The target is the PTS sugar transporter subunit IIB from Pseudomonadota.

Target sequence: MKKIFLCCAAGMSTSMVMNKMKQAAAAQGIAVDIIAVSMDDFERTLPNYDCCLLGPQIKYKFEEFNKKAAAVGKRVAVIDSMDYGMMRGDKILAAALALLDEPSLNK

Starting nanobody, numbered sequentially along the chain: QLQLVESGGGLVQAGGSLRLSCTASGSAFAYGWFRQGPGKEREFVAVINADNGEAYYVDSVKGRFTISRDNAKNTLYLQMNSLKSEDTAVYYCAALRGINGEMSWYWGKGTRVTVSS

Folding the sequences together gives this model.
Amino acid sequence: MKKIFLCCAAGMSTSMVMNKMKQAAAAQGIAVDIIAVSMDDFERTLPNYDCCLLGPQIKYKFEEFNKKAAAVGKRVAVIDSMDYGMMRGDKILAAALALLDEPSLNK
Amino acid sequence: QLQLVESGGGLVQAGGSLRLSCTASGSAFAYGWFRQGPGKEREFVAVINADNGEAYYVDSVKGRFTISRDNAKNTLYLQMNSLKSEDTAVYYCAALRGINGEMSWYWGKGTRVTVSS
């Protein structure tokens, strides 16, 4: 089962986006585990998940978080701001699935 | 500038086969196919990772559709077998690209597939 986590700024909720992604996965017959955490939980969450999606409001964390994830062979991406704002769970899920298929950076 | 040009759509009988092609200039992290049926929103069909070739499909097309890519020709394919009337849609080639860390889908103009019963 693929495991995806979403990060957001403190005081921001990605639960609506997470729920839309879960709804899309169920409708598509794709087994995934999706959670949403604050960016303060990034490092403790990363070991147990396959990739991370950042809310667009914390895009400035991309370089730092991607470097940390790459050190353990995992990927980070920032969610497209339009897809996030429109809660396009199917497009966001498709992007996350593409990240899970990226080659290991430590190979 | 990324450009995506689809071809291969047409009219086909139920149970038949059709192969879509998409010429995709430029690089991307992943390529995919989405479709939009009459009166419906655009929906996910398949995605393929640009580097390792692993693919994911919506459940309704698993075992019938195959996404593939020829890196030398910059061409994405969707082989569609055992077509059903519910597969009738405009099919869009898509590429996932990163700009300043933000991953966005870019779309072609689409190619129409009509499956008659």
């Amino acid at each position: 089962m693929k495991k995806i986590f979403l990060c957001c700024a403190a005081g921001m909720s990605t639960s609506m986006v997470m729920n839309k992604m879960k709804q899309a996965a169920a409708a598509q017959g794709i087994a995934v585990d999706i959670i949403a955490v604050s960016m303060d939980d990034f490092e403790r969450t990363l070991p147990n998940y396959d990739c991370c999606l950042l809310g667009p409001q914390i895009k400035y964390k991309f370089e730092e978080f991607n470097k940390k994830a790459a050190a353990v062979g995992k990927r980070v991406a920032v969610i497209d701001s339009m897809d996030y704002g429109m809660m396009r769970g199917d497009k966001i899920l498709a992007a996350a699935l593409a990240l899970l298929d990226e080659p290991s950076l430590n190979k | 500038q990324l450009q995506l040009v689809e071809s291969g759509g047409g009219l086909v009988q139920a149970g038949g086969s059709l192969r879509l092609s998409c010429t995709a200039s430029g690089s991307a992290f992943a390529y995919g196919w989405f479709r939009q049926g009459p009166g419906k929103e655009r929906e996910f069909v398949a995605v393929i990772n640009a580097d390792n070739g692993e693919a994911y499909y919506v459940d309704s097309v698993k075992g019938r559709f195959t996404i593939s890519r020829d890196n030398a020709k910059n061409t994405l394919y969707l082989q569609m077998n055992s077509l059903k009337s519910e597969d009738t849609a405009v099919y869009y080639c898509a590429a996932l690209r990163g700009i300043n860390g933000e991953m966005s889908w870019y779309w072609g103009k689409g190619t129409r597939v009509t499956v008659s019963s």

Every structure here is predicted, and every binding outcome is computed from those models rather than measured.

## Round 1: Positions 49, 54, 96 and 101

Upon N49E/E54H/L96I/G101V, the complex is predicted to form less readily. In the starting binder, Asn49 hydrogen-bonds to the backbone of target Ala98, Glu54 lies against target Asp101, Leu96 rests on target Ala95, and Gly101 pairs backbone to backbone with target Val78. The variant has no reliable pose, and we cannot assign the loss to any one change.

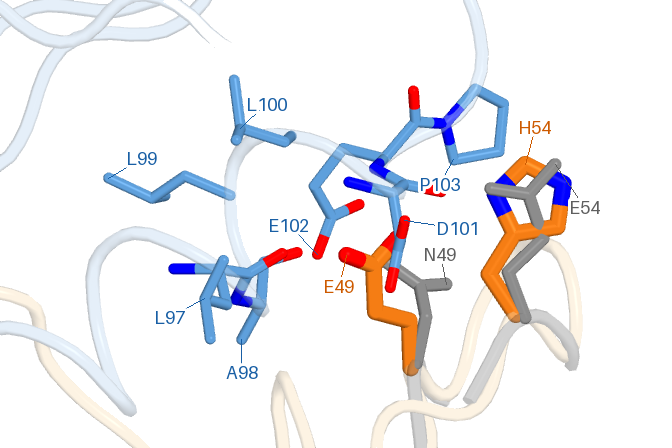
N49E/E54H overlaid on the earlier pose near target Ala98 and Asp101, with old side chains gray, new ones orange and target residues blue. The close-ups each come from a single predicted structure, whose polar contacts are dashed; the text goes by what most predictions agree on, which may be fewer bonds.

## Round 2: Position 49

Once N49R is introduced, the nanobody is modelled as a weaker binder. A long, positive side chain replaces the small amide that bonds to the backbone of target Ala98. Arginine might seem suited to the acidic target loop nearby, but the model cannot place this variant with any certainty, so the reason stays open.

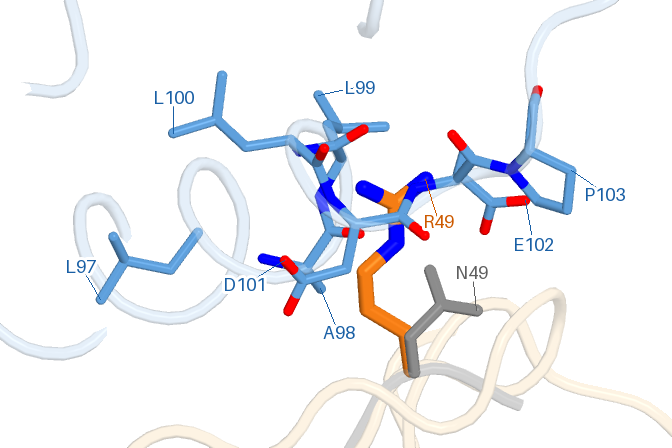
N49R overlaid on the earlier pose, beside target Leu97 through Pro103.

## Round 3: Positions 30, 49, 54 and 99

With A30K/N49Y/E54N/I99Q introduced, predicted affinity falls. Binder Ala30 and Ile99 only graze target Ala98 and Lys59, respectively, while Asn49 and Glu54 make firmer contact. Removing the negative charge beside target Asp101 looks sensible, but any benefit is hidden in a combination that yields no dependable pose.

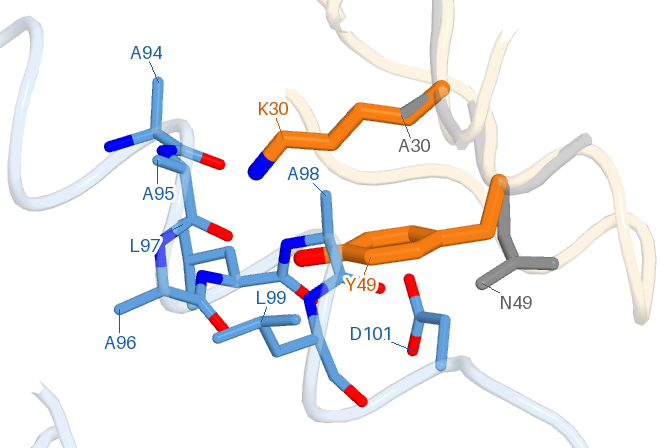
N49Y/A30K overlaid on the earlier pose, near target Ala94, Ala98 and Asp101.

## Round 4: Position 54

Predicted binding after E54R is weaker. Binder Glu54 sits against the like charge of target Asp101, so on paper reversing the charge should help. Yet no convincing complex emerges, and the old contacts do not explain the result.

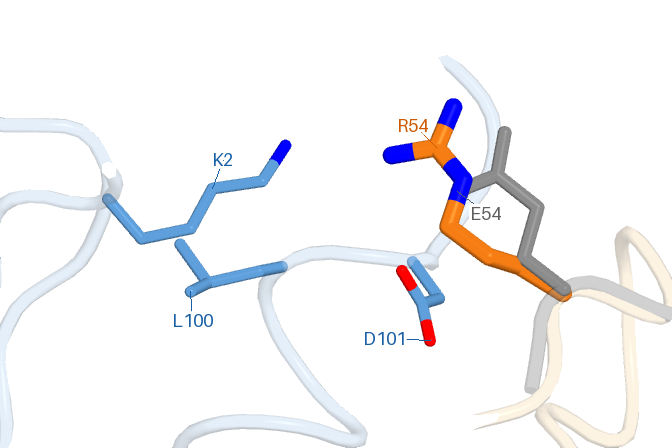
E54R overlaid on the earlier pose, with target Lys2, Leu100 and Asp101.

## Round 5: Positions 47, 49, 52 and 105

The computed verdict on V47L/N49R/N52H/W105Y is that binding worsens. Binder Trp105 lies across target Lys91, Ala94 and Ala95 and hydrogen-bonds to the Lys91 backbone. Binder Val47 brushes the same helix, and Asn49 and Asn52 bond to the backbones of target Ala98 and Asp101. Tyrosine may cover the helix less well than tryptophan, but with other changes present and no settled pose, that is conjecture.

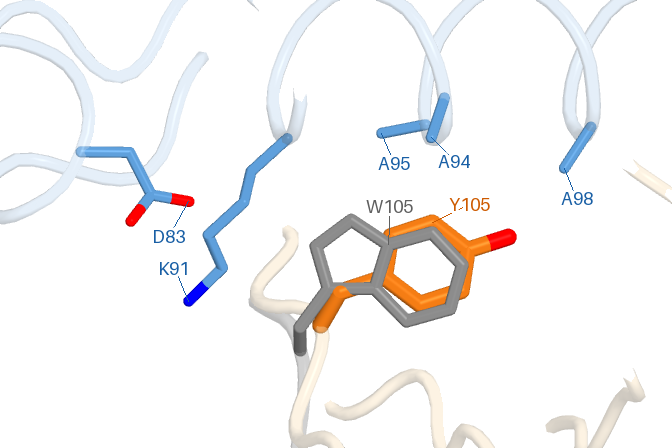
W105Y with target Lys91, Ala94 and Ala95.

## Round 6: Position 102

E102H is a predicted loss for binding. Binder Glu102 forms a salt bridge with target Lys59, leans on Val78 and hydrogen-bonds to the Ser81 backbone, though it also sits near the target's acidic Asp80. The variant cannot be placed reliably, but histidine cannot supply that salt bridge, which probably costs more than relieving the repulsion saves.

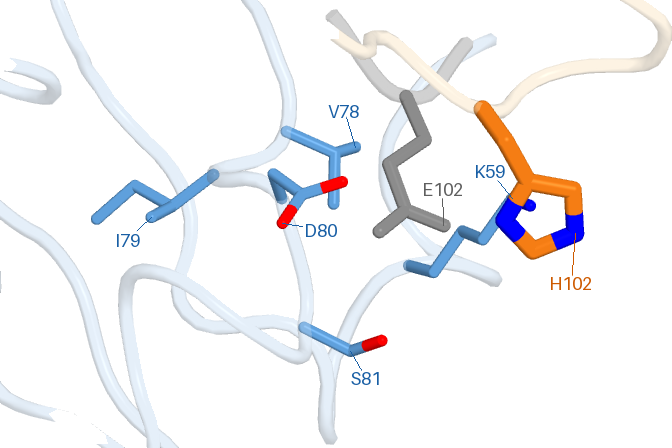
E102H overlaid on the earlier pose, among target Lys59, Val78, Asp80 and Ser81.

## Round 7: Positions 29, 51, 52 and 102

Upon F29L/D51Y/N52D/E102A, the complex is expected to form less readily. Binder Phe29 only skims target Arg75 at this stage. D51Y removes an acid near target Glu102, but N52D adds one by target Asp101, and E102A removes the carboxylate that pairs with target Lys59. No trustworthy pose separates these effects, and the starting design remains the running best.

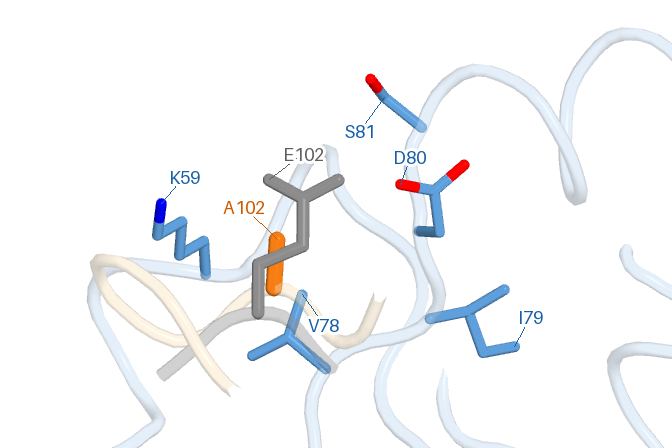
E102A overlaid on the earlier pose, near target Lys59, Asp80 and Ser81.

## Round 8: Positions 49 and 54

Once N49R/E54R is introduced, the nanobody is predicted to be a far tighter binder, and it becomes the running best. The pose shifts. Where Asn49 bonded to target Ala98, Arg49 bonds to the backbone of target Leu100 and forms a salt bridge with Asp101, despite the nearby positive charge of target Arg75. Binder position 54 no longer presses an acid against Asp101, and its arginine rests on target Pro103.

Elsewhere, binder Phe29 settles onto target Ala98 and Leu99, and Phe34 onto target Ala94. Binder Asp51 moves away from target Glu102, while Asn52 loses its hydrogen bond and Phe44 leaves target Gln28. Each arginine alone is a predicted loss, so the gain belongs to the pair, perhaps because both are needed to favor the shifted pose.

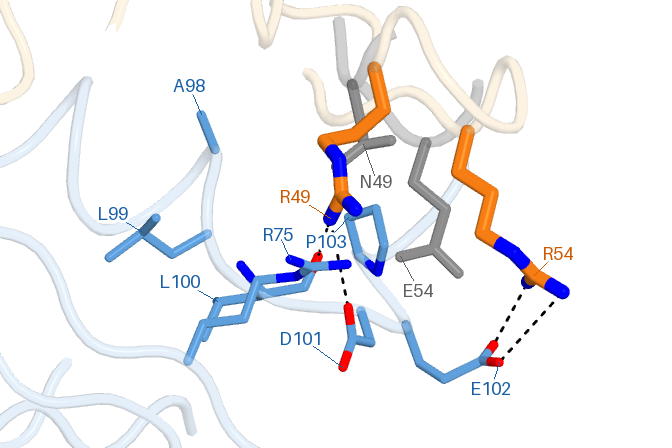
N49R/E54R with target Arg75, Leu100, Asp101 and Pro103.

## Round 9: Positions 29 and 56

With F29D/Y56L introduced, modelled affinity falls sharply. Binder Phe29 lies against target Arg75, Ala98 and Leu99, whereas Asp29 finds no lasting partner. Binder Tyr56 covers target Leu97, Pro103 and Ser104, whereas Leu56 meets target Met82 in a different pose. Together, the rings probably help hold the binder's orientation.

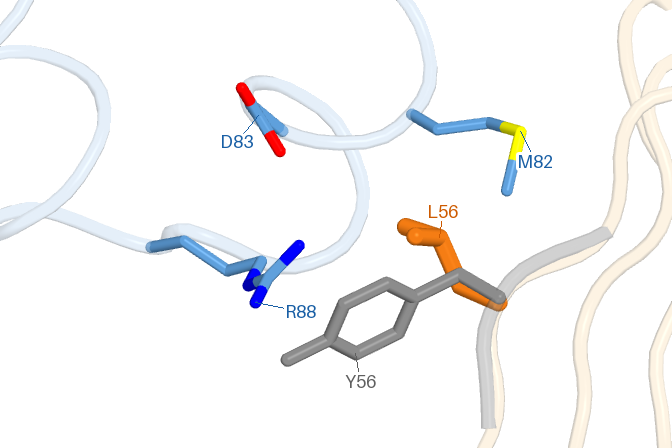
Y56L with the old binder overlaid on the new pose, near target Met82, Asp83 and Arg88.

## Round 10: Positions 29, 49, 55 and 105

Binding after F29Y/R49N/A55T/W105M is predicted to be much weaker. Binder Ala55 hardly reaches target Pro103, but the other changes alter the ring against target Leu99, remove the charge paired with target Asp101 and take the indole off the target helix. Any could contribute, and the variant has no well-defined pose to inspect.

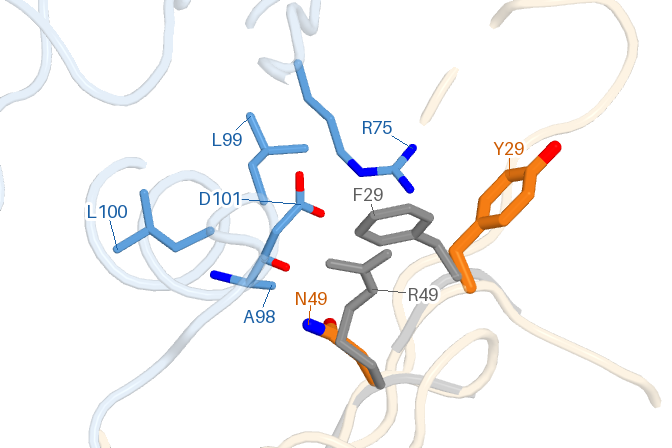
R49N/F29Y overlaid on the earlier pose, with target Arg75, Leu99 and Asp101.

## Round 11: Position 101

For G101K, the computed verdict is improved binding, making this the running best. Binder Gly101 offers only a backbone hydrogen bond to target Val78. Lys101 instead lies along target Lys59 and forms a salt bridge with Glu63, while binder Asn100 and Glu102 gain contact with that same target lysine. The new charge pair plausibly helps outweigh the losses, which include the bond from binder Ser104 to target Asp80.

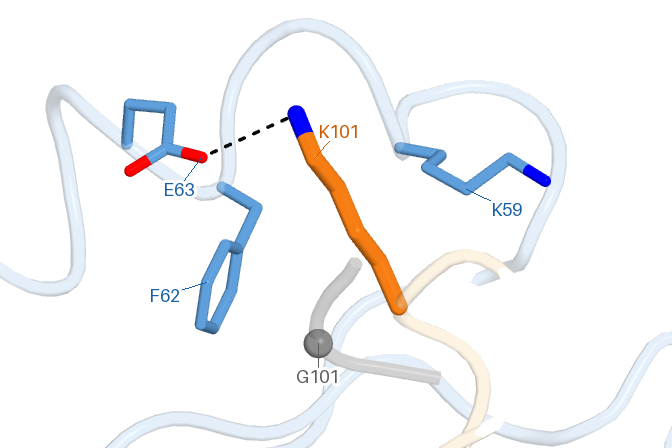
G101K with target Lys59, Phe62 and Glu63.

## Round 12: Position 52

N52S is binding-neutral in the prediction. Binder Asn52 has no persistent target contact in the running best, and neither does serine, so there is probably little to gain or lose. The change is not carried forward.

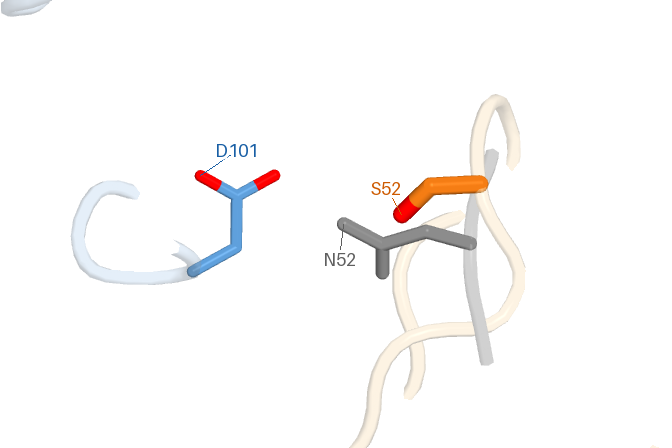
N52S with target Asp101.

## Round 13: Positions 31, 50, 98 and 101

Upon Y31M/A50V/G98I/K101G, the modelled complex forms more readily, giving a new running best. Binder positions 31 and 50 make no stable target contact before or after, and Ile98 just reaches target Leu99. Restoring Gly101 trades the salt bridge with target Glu63 for the backbone bond to Val78, and binder Met103 now also nestles against target Leu53 and Ile79.

Since lysine outranked glycine earlier, the other changes may compensate by reshaping the binding loops, but none is tested alone.

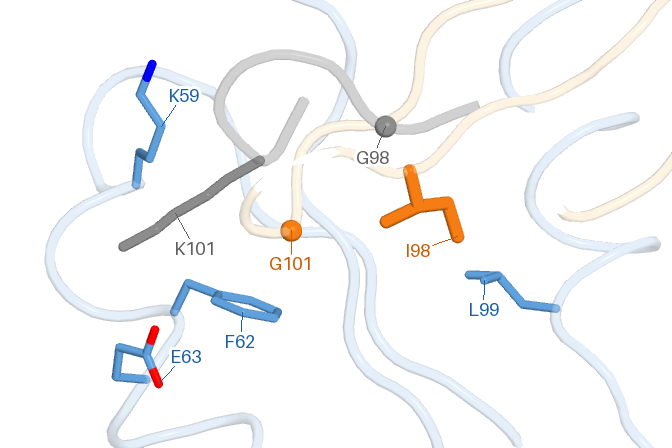
K101G/G98I with target Lys59, Phe62, Glu63 and Leu99.

## Round 14: Positions 29 and 101

Once F29Y/G101S is introduced, the nanobody is expected to bind more weakly. Tyr29 adds a hydrogen bond to target Arg75 and stays against Leu99, but loses phenylalanine's contact with Ala98. Binder Ser101 keeps the backbone bond to target Val78 and touches Phe62. The tyrosine hydroxyl may unseat the ring from a largely nonpolar patch, though serine could share the blame.

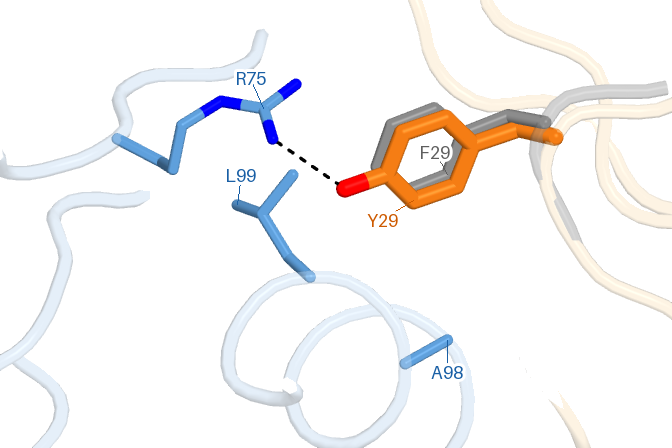
F29Y with target Arg75, Ala98 and Leu99.

## Round 15: Position 29

With F29N introduced, predicted affinity drops steeply. Asparagine keeps none of the ring's contacts with target Arg75, Ala98 and Leu99. Binder Arg49 also loses the hydrogen bond it makes to the target Ala98 backbone in the running best. This isolated change suggests that the patch needs a large hydrophobic side chain, consistent with the earlier variant carrying Asp29.

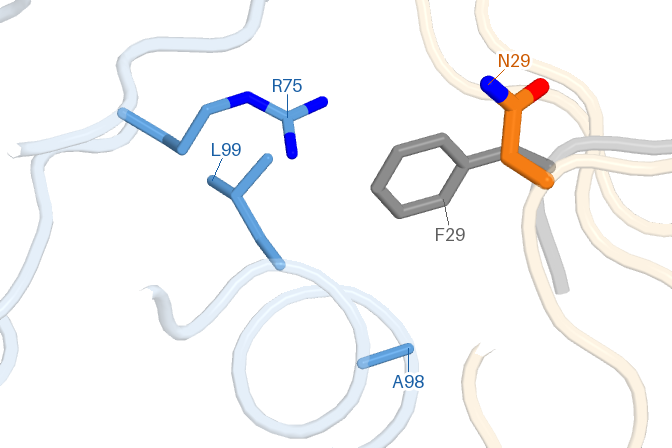
F29N with target Arg75, Ala98 and Leu99.

## Round 16: Position 101

Computed binding after G101A is about the same, and the running best keeps glycine. Alanine preserves the backbone bond to target Val78 and sets its methyl against Phe62, while binder Asn100 gains a backbone hydrogen bond to target Lys59. There appears to be room for a small side chain, but the added contacts bring no clear benefit.

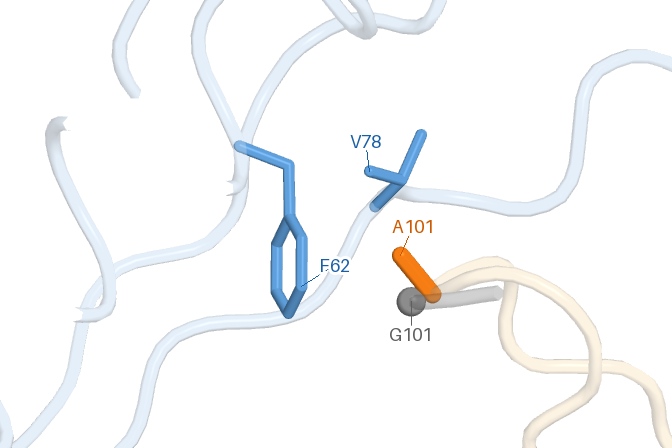
G101A with target Phe62 and Val78.

## Round 17: Position 105

The predicted verdict on W105E is much worse binding. Target Ala94 and Ala95 offer a low, nonpolar surface that suits the binder's broad indole, which also hydrogen-bonds to the backbone of target Lys91. Glutamate gives no credible pose, presumably because it brings a charge to that surface and can neither cover it nor donate the bond.

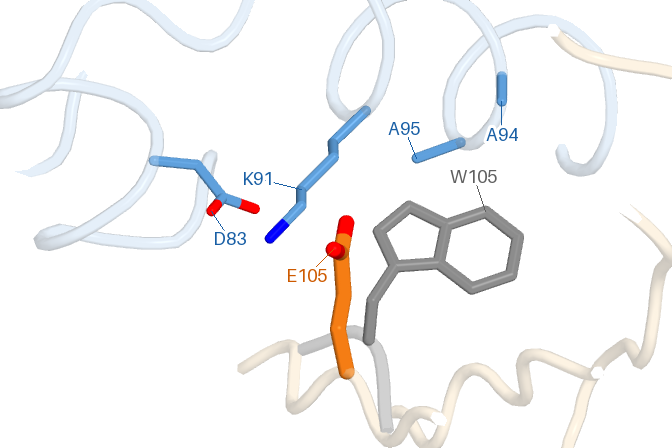
W105E overlaid on the earlier pose, with target Asp83, Lys91, Ala94 and Ala95.

## Round 18: Position 100

N100F is modelled as binding-neutral and is not kept. Asparagine and phenylalanine both make only glancing contact with target Phe62. An aromatic ring apparently adds little where it has no surface to settle on.

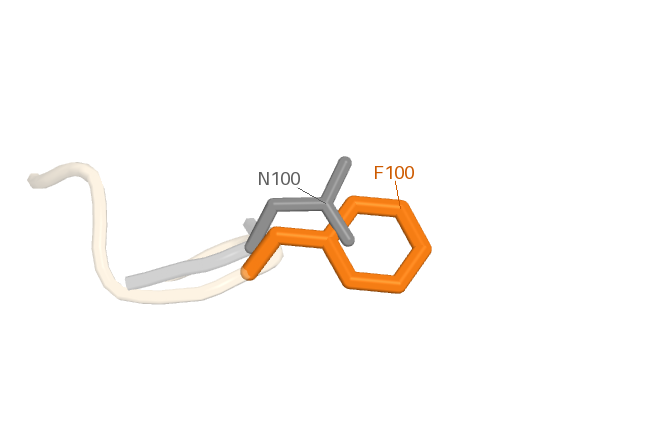
N100F, with no target residue close enough to be drawn.

## Round 19: Positions 49, 52, 100 and 104

Upon R49N/N52S/N100P/S104K, the complex is predicted to form far less readily. Binder Asn49 keeps the bond to the target Ala98 backbone and touches Asp101, but cannot form a salt bridge. Binder Arg54 takes over that pairing, while Asp51 again approaches target Glu102 and Phe29 leaves target Arg75. Binder Ser52, Pro100 and Lys104 only brush the target. Losing Arg49 is a plausible cause, although the proline and lysine are never tested separately.

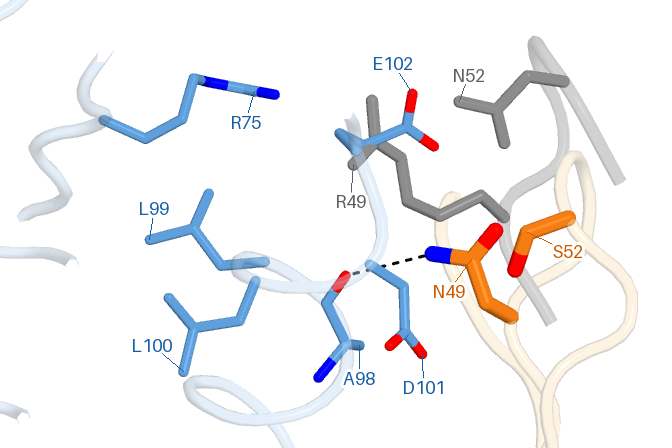
R49N/N52S with target Arg75, Ala98, Asp101 and Glu102.

## The overall best

The best design comes from round 13. It carries Y31M/N49R/A50V/E54R/G98I and is predicted to bind far better than the start, with a well-defined interface.

Final sequence: QLQLVESGGGLVQAGGSLRLSCTASGSAFAMGWFRQGPGKEREFVAVIRVDNGRAYYVDSVKGRFTISRDNAKNTLYLQMNSLKSEDTAVYYCAALRIINGEMSWYWGKGTRVTVSS

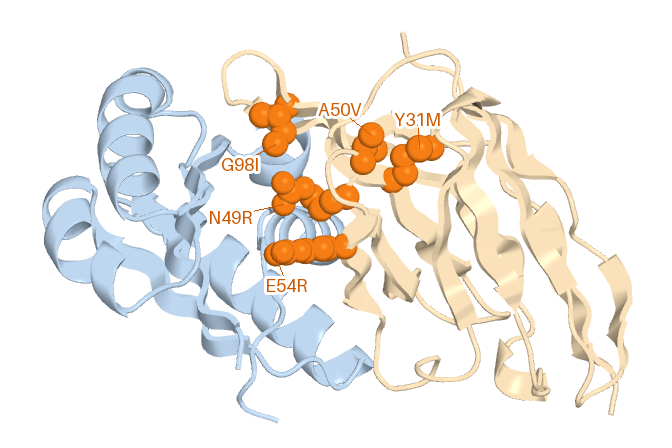
The whole final complex, with the target pale blue, the binder pale orange and side chains that differ from the start as orange spheres.

## What this target wants

The predictions favor broad hydrophobic cover of the target helix from Lys91 to Leu99. Binder Phe29 and Trp105 have the clearest support, and Phe34, Phe44, Tyr56, Leu96 and Trp107 complete that surface. At the acidic loop around target Asp101, they favor arginines at binder positions 49 and 54, introduced together.

Along the target strand at Val78, the best model uses backbone pairing from binder positions 101 and 103, nonpolar packing from Met103, and an acid at binder position 102 to meet target Lys59. Binder position 101 is more permissive: alanine matches glycine, and lysine improves on it in one background. Positions 52 and 100 tolerate the single changes tried.

The predictions argue against small polar residues at binder position 29, an acid at 105, giving up the glutamate at 102, and introducing either arginine without its partner.